The target is acyl carrier protein from Rhodobacterales: MSSIATITTSIAKVRSDLDPEWLEPDTRMRADLGLTSIDLLNVLALVTQSIGKKIMYEPLLLPEGKPRAELTIGELAAFVDDNLDAAEPDVVAM
The starting binder is a nanobody, numbered straight along the chain as shown: QVQLQESGGGLVQAGGSLRLSCAASGNISSIRPIGWYRQAPGKEREFVAAIFFSGFTRYADSVKGRFTISRDNAKNTVYLQMNSLKPEDTAVYYCASDNKKYWGQGTQVTVSS

Co-folded model of the target and the binder:
Amino acid sequence: MSSIATITTSIAKVRSDLDPEWLEPDTRMRADLGLTSIDLLNVLALVTQSIGKKIMYEPLLLPEGKPRAELTIGELAAFVDDNLDAAEPDVVAM
Amino acid sequence: QVQLQESGGGLVQAGGSLRLSCAASGNISSIRPIGWYRQAPGKEREFVAAIFFSGFTRYADSVKGRFTISRDNAKNTVYLQMNSLKPEDTAVYYCASDNKKYWGQGTQVTVSS
Repeated sequence: MSSIATITTSIAKVRSDLDPEWLEPDTRMRADLGLTSIDLLNVLALVTQSIGKKIMYEPLLLPEGKPRAELTIGELAAFVDDNLDAAEPDVVAM
Repeated sequence: QVQLQESGGGLVQAGGSLRLSCAASGNISSIRPIGWYRQAPGKEREFVAAIFFSGFTRYADSVKGRFTISRDNAKNTVYLQMNSLKPEDTAVYYCASDNKKYWGQGTQVTVSS
């Protein structure tokens, strides 16, 4: 399952006026989509629910302890993928 | 309930230009994201361009640099300026809103070689 598809579907559930087909990895959640902080938290909750694994989003949202100004769909997808690989019990970590 | 109406289609020679309009009416209260799609005979409908609530725009790769989507909020109308048209752009063009819940009737664009 592509994390991109999970994320775009989740965004469309929070913002039902948006077509997931319009969303690409370089789409910015605040500047392009106008997502509020509450919207973003709802998207993250939906992604977590869809994946079925708890993901600790603090490293993504507070890189080096500082709030990021912007987040793209691709950045979220890469973070989710990294956390899926690290959490899988059958995968030998690098 | 939202109604969408396309206009501006027609016959044009390759290299020419057309401007499509998508007028929104009915029970609408604010700026609404609108997407343009097209369907050529025997092909599946494909995404063309969209304009978001924020004013951000998105384009299919096949039309980038040739098509421009814009919005006139006072008229509740979204425009698709189509330049450098190619025969491959021949299709019925539709606008849609609310994640494809509301559609216009379509307007035919025919690009002759």
Every structure here, and the direction of every binding change, is a computational prediction that no measurement has confirmed.

Does P33Q improve binding to the target, or is it a liability, when made on the starting nanobody, which is the current lead? It's a liability: predicted binding is far worse, and the lead stays as it is. P33 sits in CDR1, the binder's first variable loop, where it rests against the target's D17, L18 and W22. With Q33 the model no longer settles on a pose it can trust, so no new contacts can be read. A likely reason is polarity: glutamine brings a polar amide to a spot lined partly by the greasy side chains of L18 and W22.

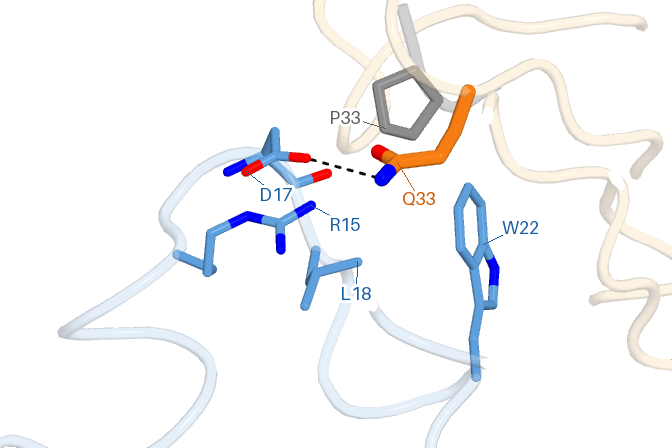
P33Q in close-up, with the old side chain in gray, the new one in orange and the target's R15, D17, L18 and W22 in blue. Each close-up shows one of several predicted models, with close polar atoms joined by dashes; only those that persist from model to model count as bonds in the text.

Would I34P and S54G, made together on the same lead, be a gain or a loss for binding to the target? A loss, and a large one by prediction; the lead is unchanged. I34, in CDR1, makes only slight contact with the target's W22. S54, in CDR2, uses its side chain to hydrogen-bond to the backbone of the target's D32. Glycine has no side chain to do that, and proline stiffens the chain wherever it is placed. Either change might contribute to the loss of a reliable modelled pose, but the trial cannot separate them.

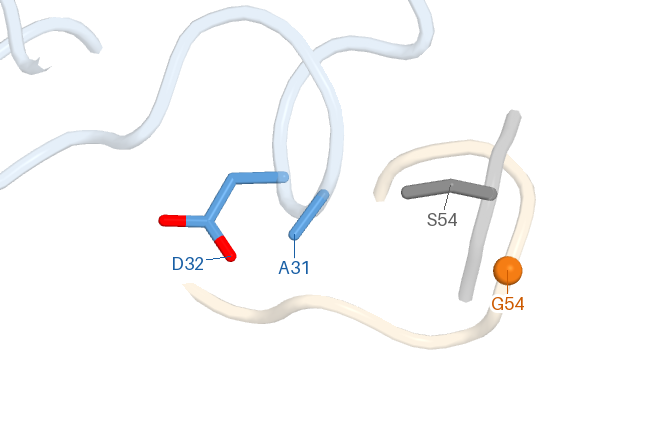
S54G laid onto the earlier design's pose, with the target's A31 and D32.

Tell me whether the variant carrying S54Y, F56K and R58Q gains or loses affinity for the target. It is predicted to lose affinity, plainly though not drastically, so the current lead remains. All three positions are in CDR2. In the lead, S54 hydrogen-bonds to the backbone of D32, F56 lies against D32, and R58 forms salt bridges with the target's E24 and D26 as well as hydrogen bonds to T27 and the backbone of W22. The variant has no dependable pose to compare. Glutamine carries no charge, so Q58 cannot replace those salt bridges, but whether that is what hurts is unknown with three mutations made at once.

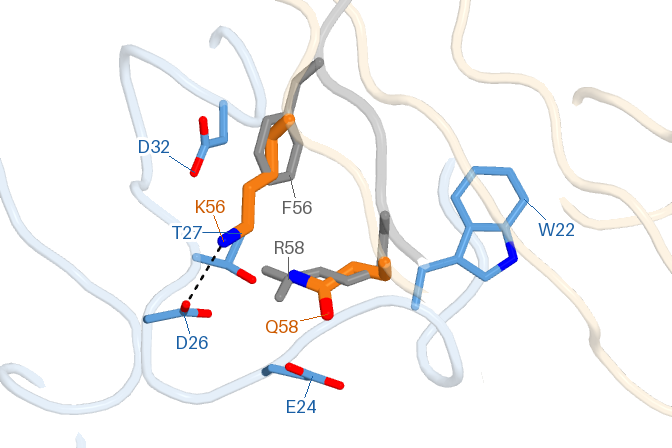
R58Q and F56K in close-up, with the target's W22, E24, D26, T27 and D32.

Do I34L and R58L together improve binding, or are they a liability? They're a liability, with much weaker binding predicted, and the lead holds. I34L is a modest change, one greasy side chain for another of the same size, at a position that only grazes W22. R58L is more drastic: it removes the positive charge that faces E24 and D26. The pose again becomes unreliable. The missing charge is a reasonable suspect, but the pairing leaves it unproven.

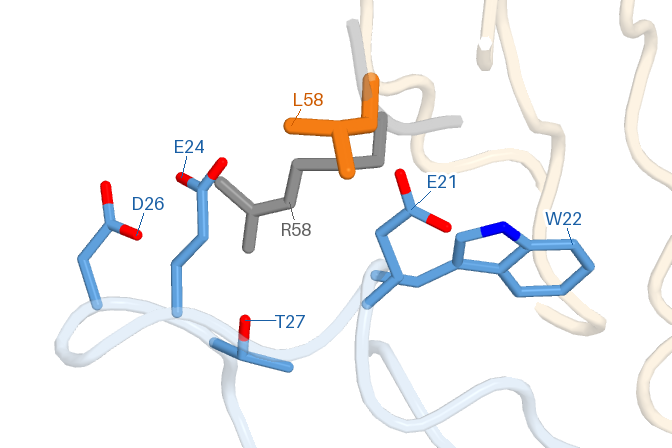
R58L in close-up, with the target's E21, W22, E24, D26 and T27.

Would I34V, on its own, be a gain or a loss for binding to the target? Neither one; the prediction is about level, and the variant is not carried forward. Valine is slightly smaller than isoleucine and just as greasy. V34 keeps the same light contact with W22 that I34 has, and no other contact changes. Such a small trim at the edge of the interface would be expected to matter little.

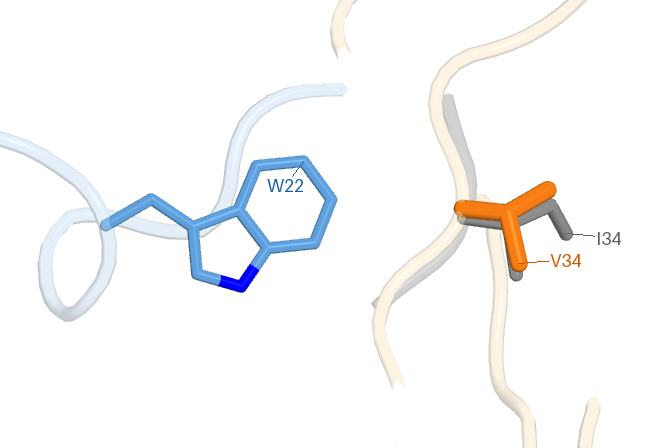
I34V in close-up, with the target's W22.

Tell me whether the F52I variant gains or loses affinity for the target. It gains affinity, by prediction, and becomes the current lead. F52 is in CDR2, where its ring lies against the target's L18, W22, L23 and L33. I52 keeps only W22 and L33. The count of neighbors therefore falls while the predicted binding improves, so the contacts do not explain the gain. One possibility is that the smaller side chain, still fully greasy, sits among these residues with less crowding.

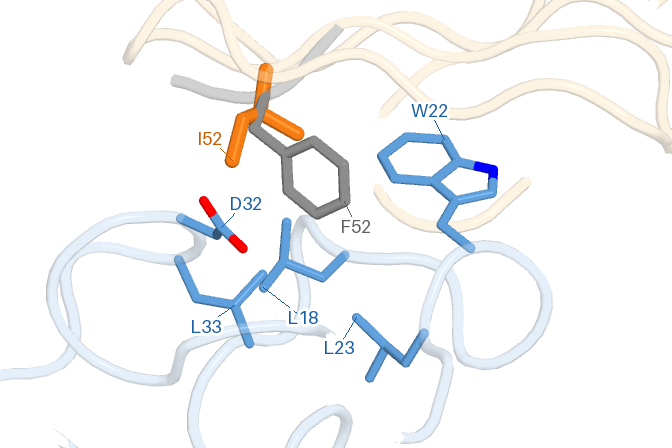
F52I in close-up, with the target's L18, W22, L23, D32 and L33.

Does P33V, made on the lead that now carries I52, improve binding, or is it a liability? It's a liability, with a large predicted loss, and the lead stays put. V33 still touches D17 and W22 but gives up L18. Nearby, the binder's R32 swings into play: it forms a salt bridge with the target's D17 but also comes close to R15, which has the same positive charge. The framework residue Y37 loses its hydrogen bond to W22. These gains and losses are mixed, and they do not account for so large a drop.

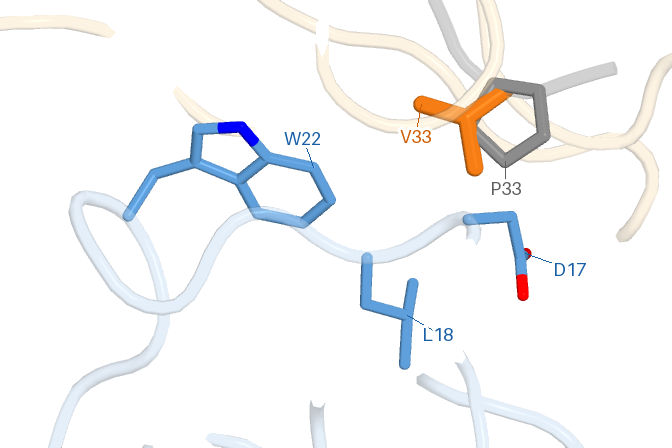
P33V in close-up, with the target's D17, L18 and W22.

Would G35F, F53W and R58T, made together, be a gain or a loss for binding to the target? A loss, predicted to be large, so nothing is carried forward. G35, in CDR1, lies just within reach of W22. F53, in CDR2, covers the target's L33, and R58 holds its salt bridges to E24 and D26. None of the three replacements can be placed with confidence. Size is one plausible problem, since G35F puts a bulky ring where there was no side chain at all, but the trial does not single out any one mutation.

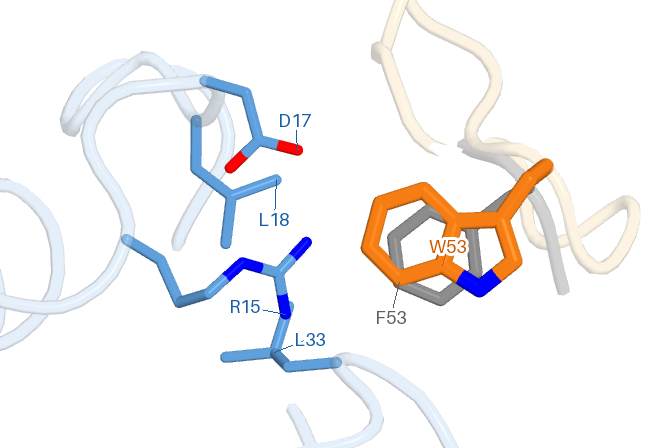
F53W laid onto the earlier design's pose, with the target's R15, D17, L18 and L33.

Tell me whether the variant with A50V and F53H gains or loses affinity for the target. It loses affinity in the prediction, a plain loss, and the lead is kept. V50, in CDR2, stays against W22 just as A50 does. H53 lets go of L33 and finds no lasting partner. In CDR3, N99 gains a hydrogen bond to the backbone of S16 and a contact with D17. Against that, P33 loses L18, Y37 loses its hydrogen bond to D19, and K100 loses its salt bridge to E21. The lost charge pairing may be part of the cost, though the trial cannot say which mutation brings it about.

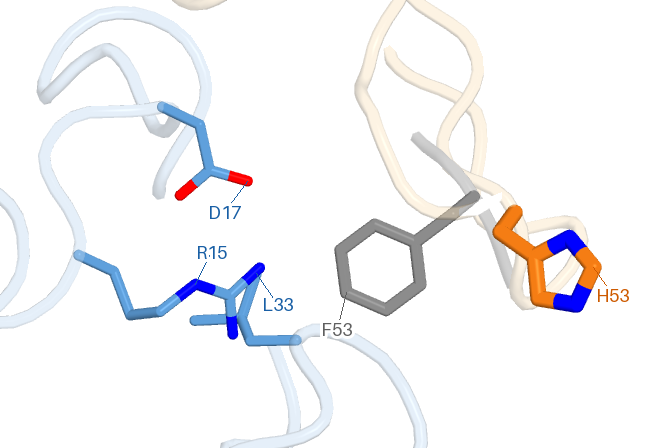
F53H in close-up, with the target's R15, D17 and L33.

Do F53H and R58V together improve binding, or are they a liability? They improve it, according to the prediction, and both enter the current lead. On paper the trade looks poor. H53 gives up L33 for a faint contact with R15, and V58 gives up every salt bridge and hydrogen bond that R58 makes, keeping only its contact with W22. Elsewhere, I52 regains L18. One inference is that a small greasy side chain beside W22 can repay the loss of a charged one. The credit still belongs to the pair, not to either mutation alone.

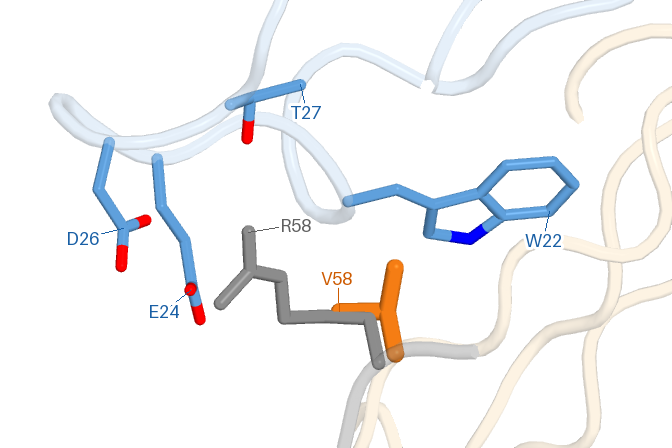
R58V in close-up, with the target's W22, E24, D26 and T27.

Would G55D be a gain or a loss for binding to the target? Neither one; predicted binding is about the same, and the lead is unchanged. G55 is in CDR2 but has no steady contact with the target, and D55 has none either. A charge that meets no partner and no rival would be expected to do little.

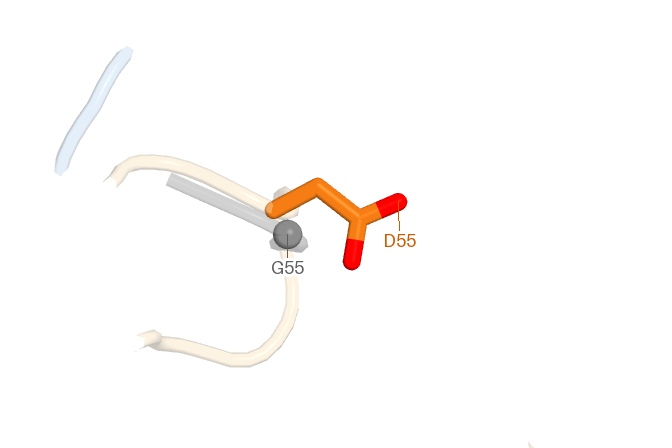
G55D in close-up, where no target residue is close enough to be drawn.

Tell me whether the variant carrying I28S, P33V and A50V gains or loses affinity for the target. Neither; affinity is predicted to be about unchanged, so the lead stays. Position 28, in CDR1, is away from the target before and after. V33 keeps D17 and W22 but loses L18, while V50 holds on to W22. R32 again bridges to D17 and again crowds the like-charged R15. Y37 loses its hydrogen bonds to D19 and W22, and I52 loses W22. The new salt bridge may roughly offset these losses.

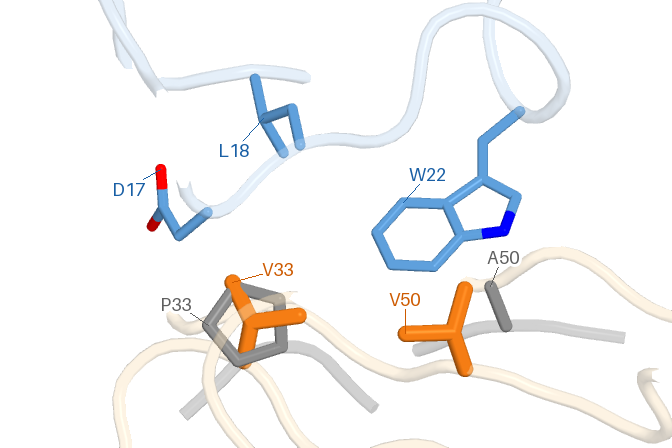
P33V and A50V in close-up, with the target's D17, L18 and W22.

Do P33V and S54E together improve binding, or are they a liability? They're a liability, a plain one by prediction, and the lead is kept. The whole modelled pose shifts. V33 loses L18, E54 drops the hydrogen bond that S54 makes to the backbone of D32, Y37 loses both of its hydrogen bonds, and N99 loses L18. H53 does pick up L33. R32 moves against R15, but this time no new salt bridge to D17 appears, so the repulsion between the two arginines may go unrelieved.

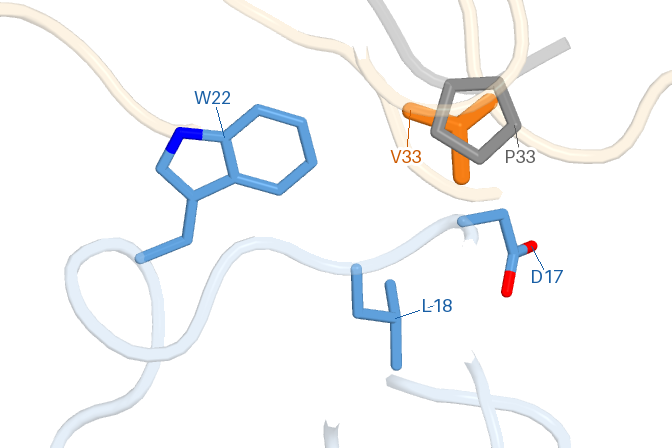
P33V in close-up, with the target's D17, L18 and W22.

Would I34E be a gain or a loss for binding to the target? A loss, and a large one by prediction; the lead does not change. E34 makes fuller contact with W22 than I34 does, K64 gains a salt bridge to E24, and N99 gains a hydrogen bond to the backbone of S16. Yet P33 loses D17, L18 and W22, all three of its partners. The likely trouble is a charged side chain pushed in beside the aromatic W22, where a greasy one belongs.

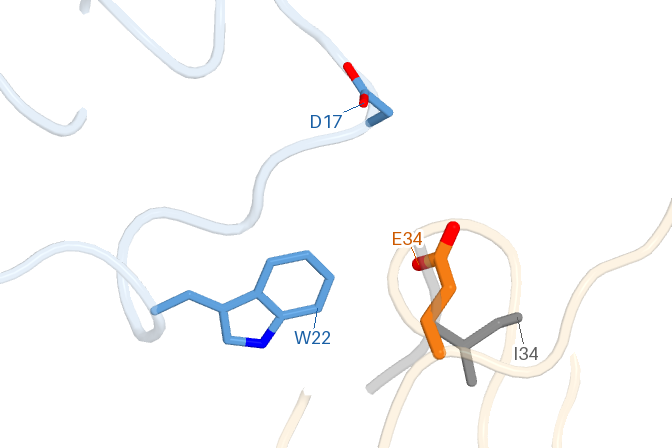
I34E in close-up, with the target's D17 and W22.

Tell me whether the variant with P33V, F56R and D98Y gains or loses affinity for the target. It loses affinity, with a large predicted drop, and the lead remains. P33 rests on D17, L18 and W22, and F56 lies against D32. D98, in CDR3, brushes S16 and D17. No believable pose survives the three changes. Charge alone would not foretell this, because R56 would bring a positive charge toward the negative D32. The contacts leave the result unexplained, and no single mutation can be blamed.

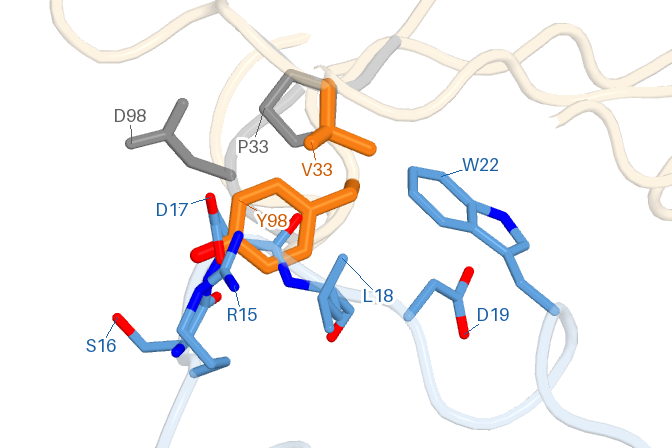
D98Y and P33V laid onto the earlier design's pose, with the target's R15, S16, D17, L18, D19 and W22.

Does S54E, made alone, improve binding, or is it a liability? It improves binding in the prediction, and the variant becomes the current lead. E54 itself has no steady contact with the target, so the hydrogen bond from S54 to the backbone of D32 is gone. Its neighbor H53 now makes a hydrogen bond to that same backbone. The likely reason for the gain is indirect: histidine, which is polar, takes over the role that serine gives up.

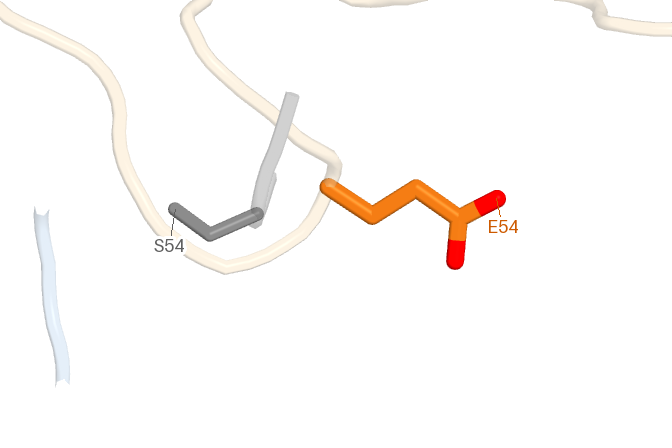
S54E with the old binder laid onto the new pose, where no target residue is close enough to be drawn.

Would A50L and N99V, made together, be a gain or a loss for binding to the target? A loss, predicted to be large, and the lead stands. A50 is a small residue set against W22. N99, in CDR3, touches L18 and D19, and its side chain hydrogen-bonds to the backbone of L18. Valine's side chain cannot form that bond, and leucine is much larger than alanine. Either could plausibly unsettle the complex, whose pose is no longer reliable, but they are not tested apart.

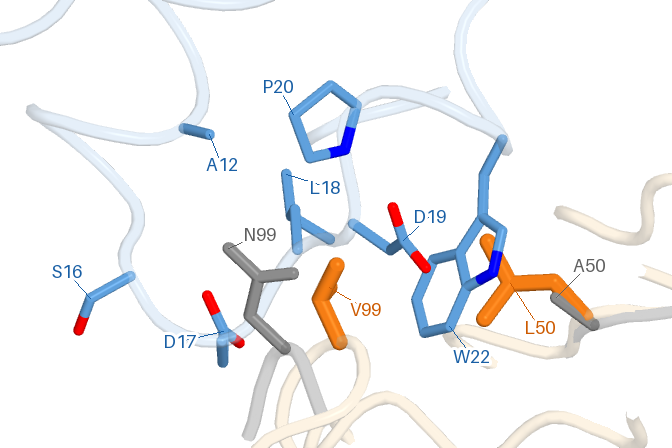
N99V and A50L laid onto the earlier design's pose, with the target's A12, S16, D17, L18, D19, P20 and W22.

Tell me whether the variant carrying P33V, A50V and G55D gains or loses affinity for the target. It gains affinity, by prediction, and takes over as the current lead. V33 keeps D17 and W22 without L18, V50 stays on W22, and D55 remains clear of the target. R32 forms its salt bridge to D17 while sitting close to R15. The costs are both hydrogen bonds from Y37 and the one from H53 to the backbone of D32. The new salt bridge may help, but the same bridge appears in weaker variants, so it cannot be the whole story.

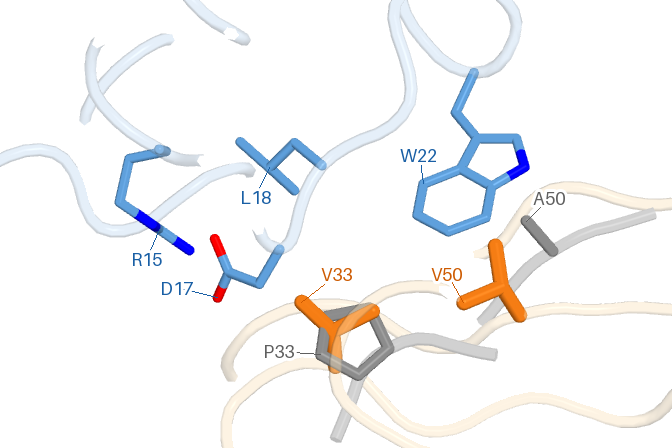
P33V and A50V in close-up, with the target's R15, D17, L18 and W22.

Which design ends up best? This last lead, which differs from the starting nanobody by P33V, A50V, F52I, F53H, S54E, G55D and R58V, and is predicted to bind far better than it: QVQLQESGGGLVQAGGSLRLSCAASGNISSIRVIGWYRQAPGKEREFVAVIIHEDFTVYADSVKGRFTISRDNAKNTVYLQMNSLKPEDTAVYYCASDNKKYWGQGTQVTVSS

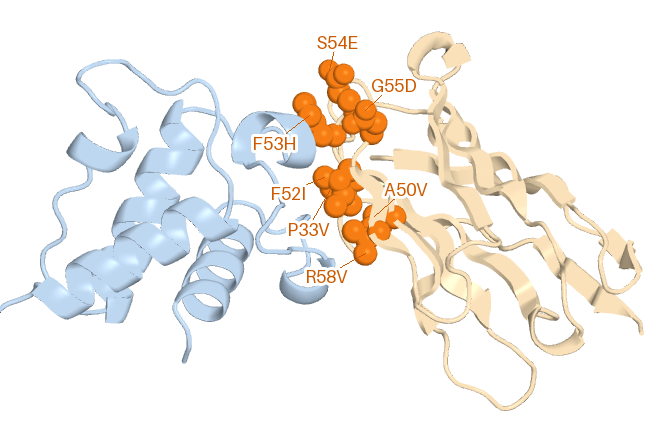
The whole final complex, with the target in pale blue, the binder in pale orange and the side chains that differ from the start as orange spheres.

What, then, do the predictions favor in a binder for this target? Above all, a greasy surface around W22. In the final model V33, F47, V50, I52 and V58 all touch it, with I52 also reaching L18 and L33. Compact, nonpolar side chains suit positions 50, 52 and 58. F52I is the clearest case, a gain from a single mutation. R58V gains only alongside F53H, while Q, L and T at 58 appear only in losing combinations, so greasiness alone is no guarantee there. At 50, valine is tolerated in some combinations, and leucine appears only in a losing pair.

Position 34 favors a small greasy residue: valine matches isoleucine, and glutamate alone is a large loss. Position 33 depends on its surroundings. Glutamine fails there, and valine fails alone but belongs to the final design. Valine at 33 with E54 loses, yet adding V50 and D55 to that pair gives the best design. Since D55 alone is neutral, V50 is the likelier helper, though this is not isolated.

At the polar edge, R32 can pair with D17 but must live beside R15. H53 lies near D32, L33 and G34, and E54 works without touching the target. F56 covers T27, D32 and L33, and N99 meets D17, D19 and W22; replacements at both appear only in losing combinations, so keeping them is the cautious choice. The things to avoid are polar or charged side chains pressed against W22, and trust in contact counts alone, since two of the gains come with fewer contacts at the mutated positions.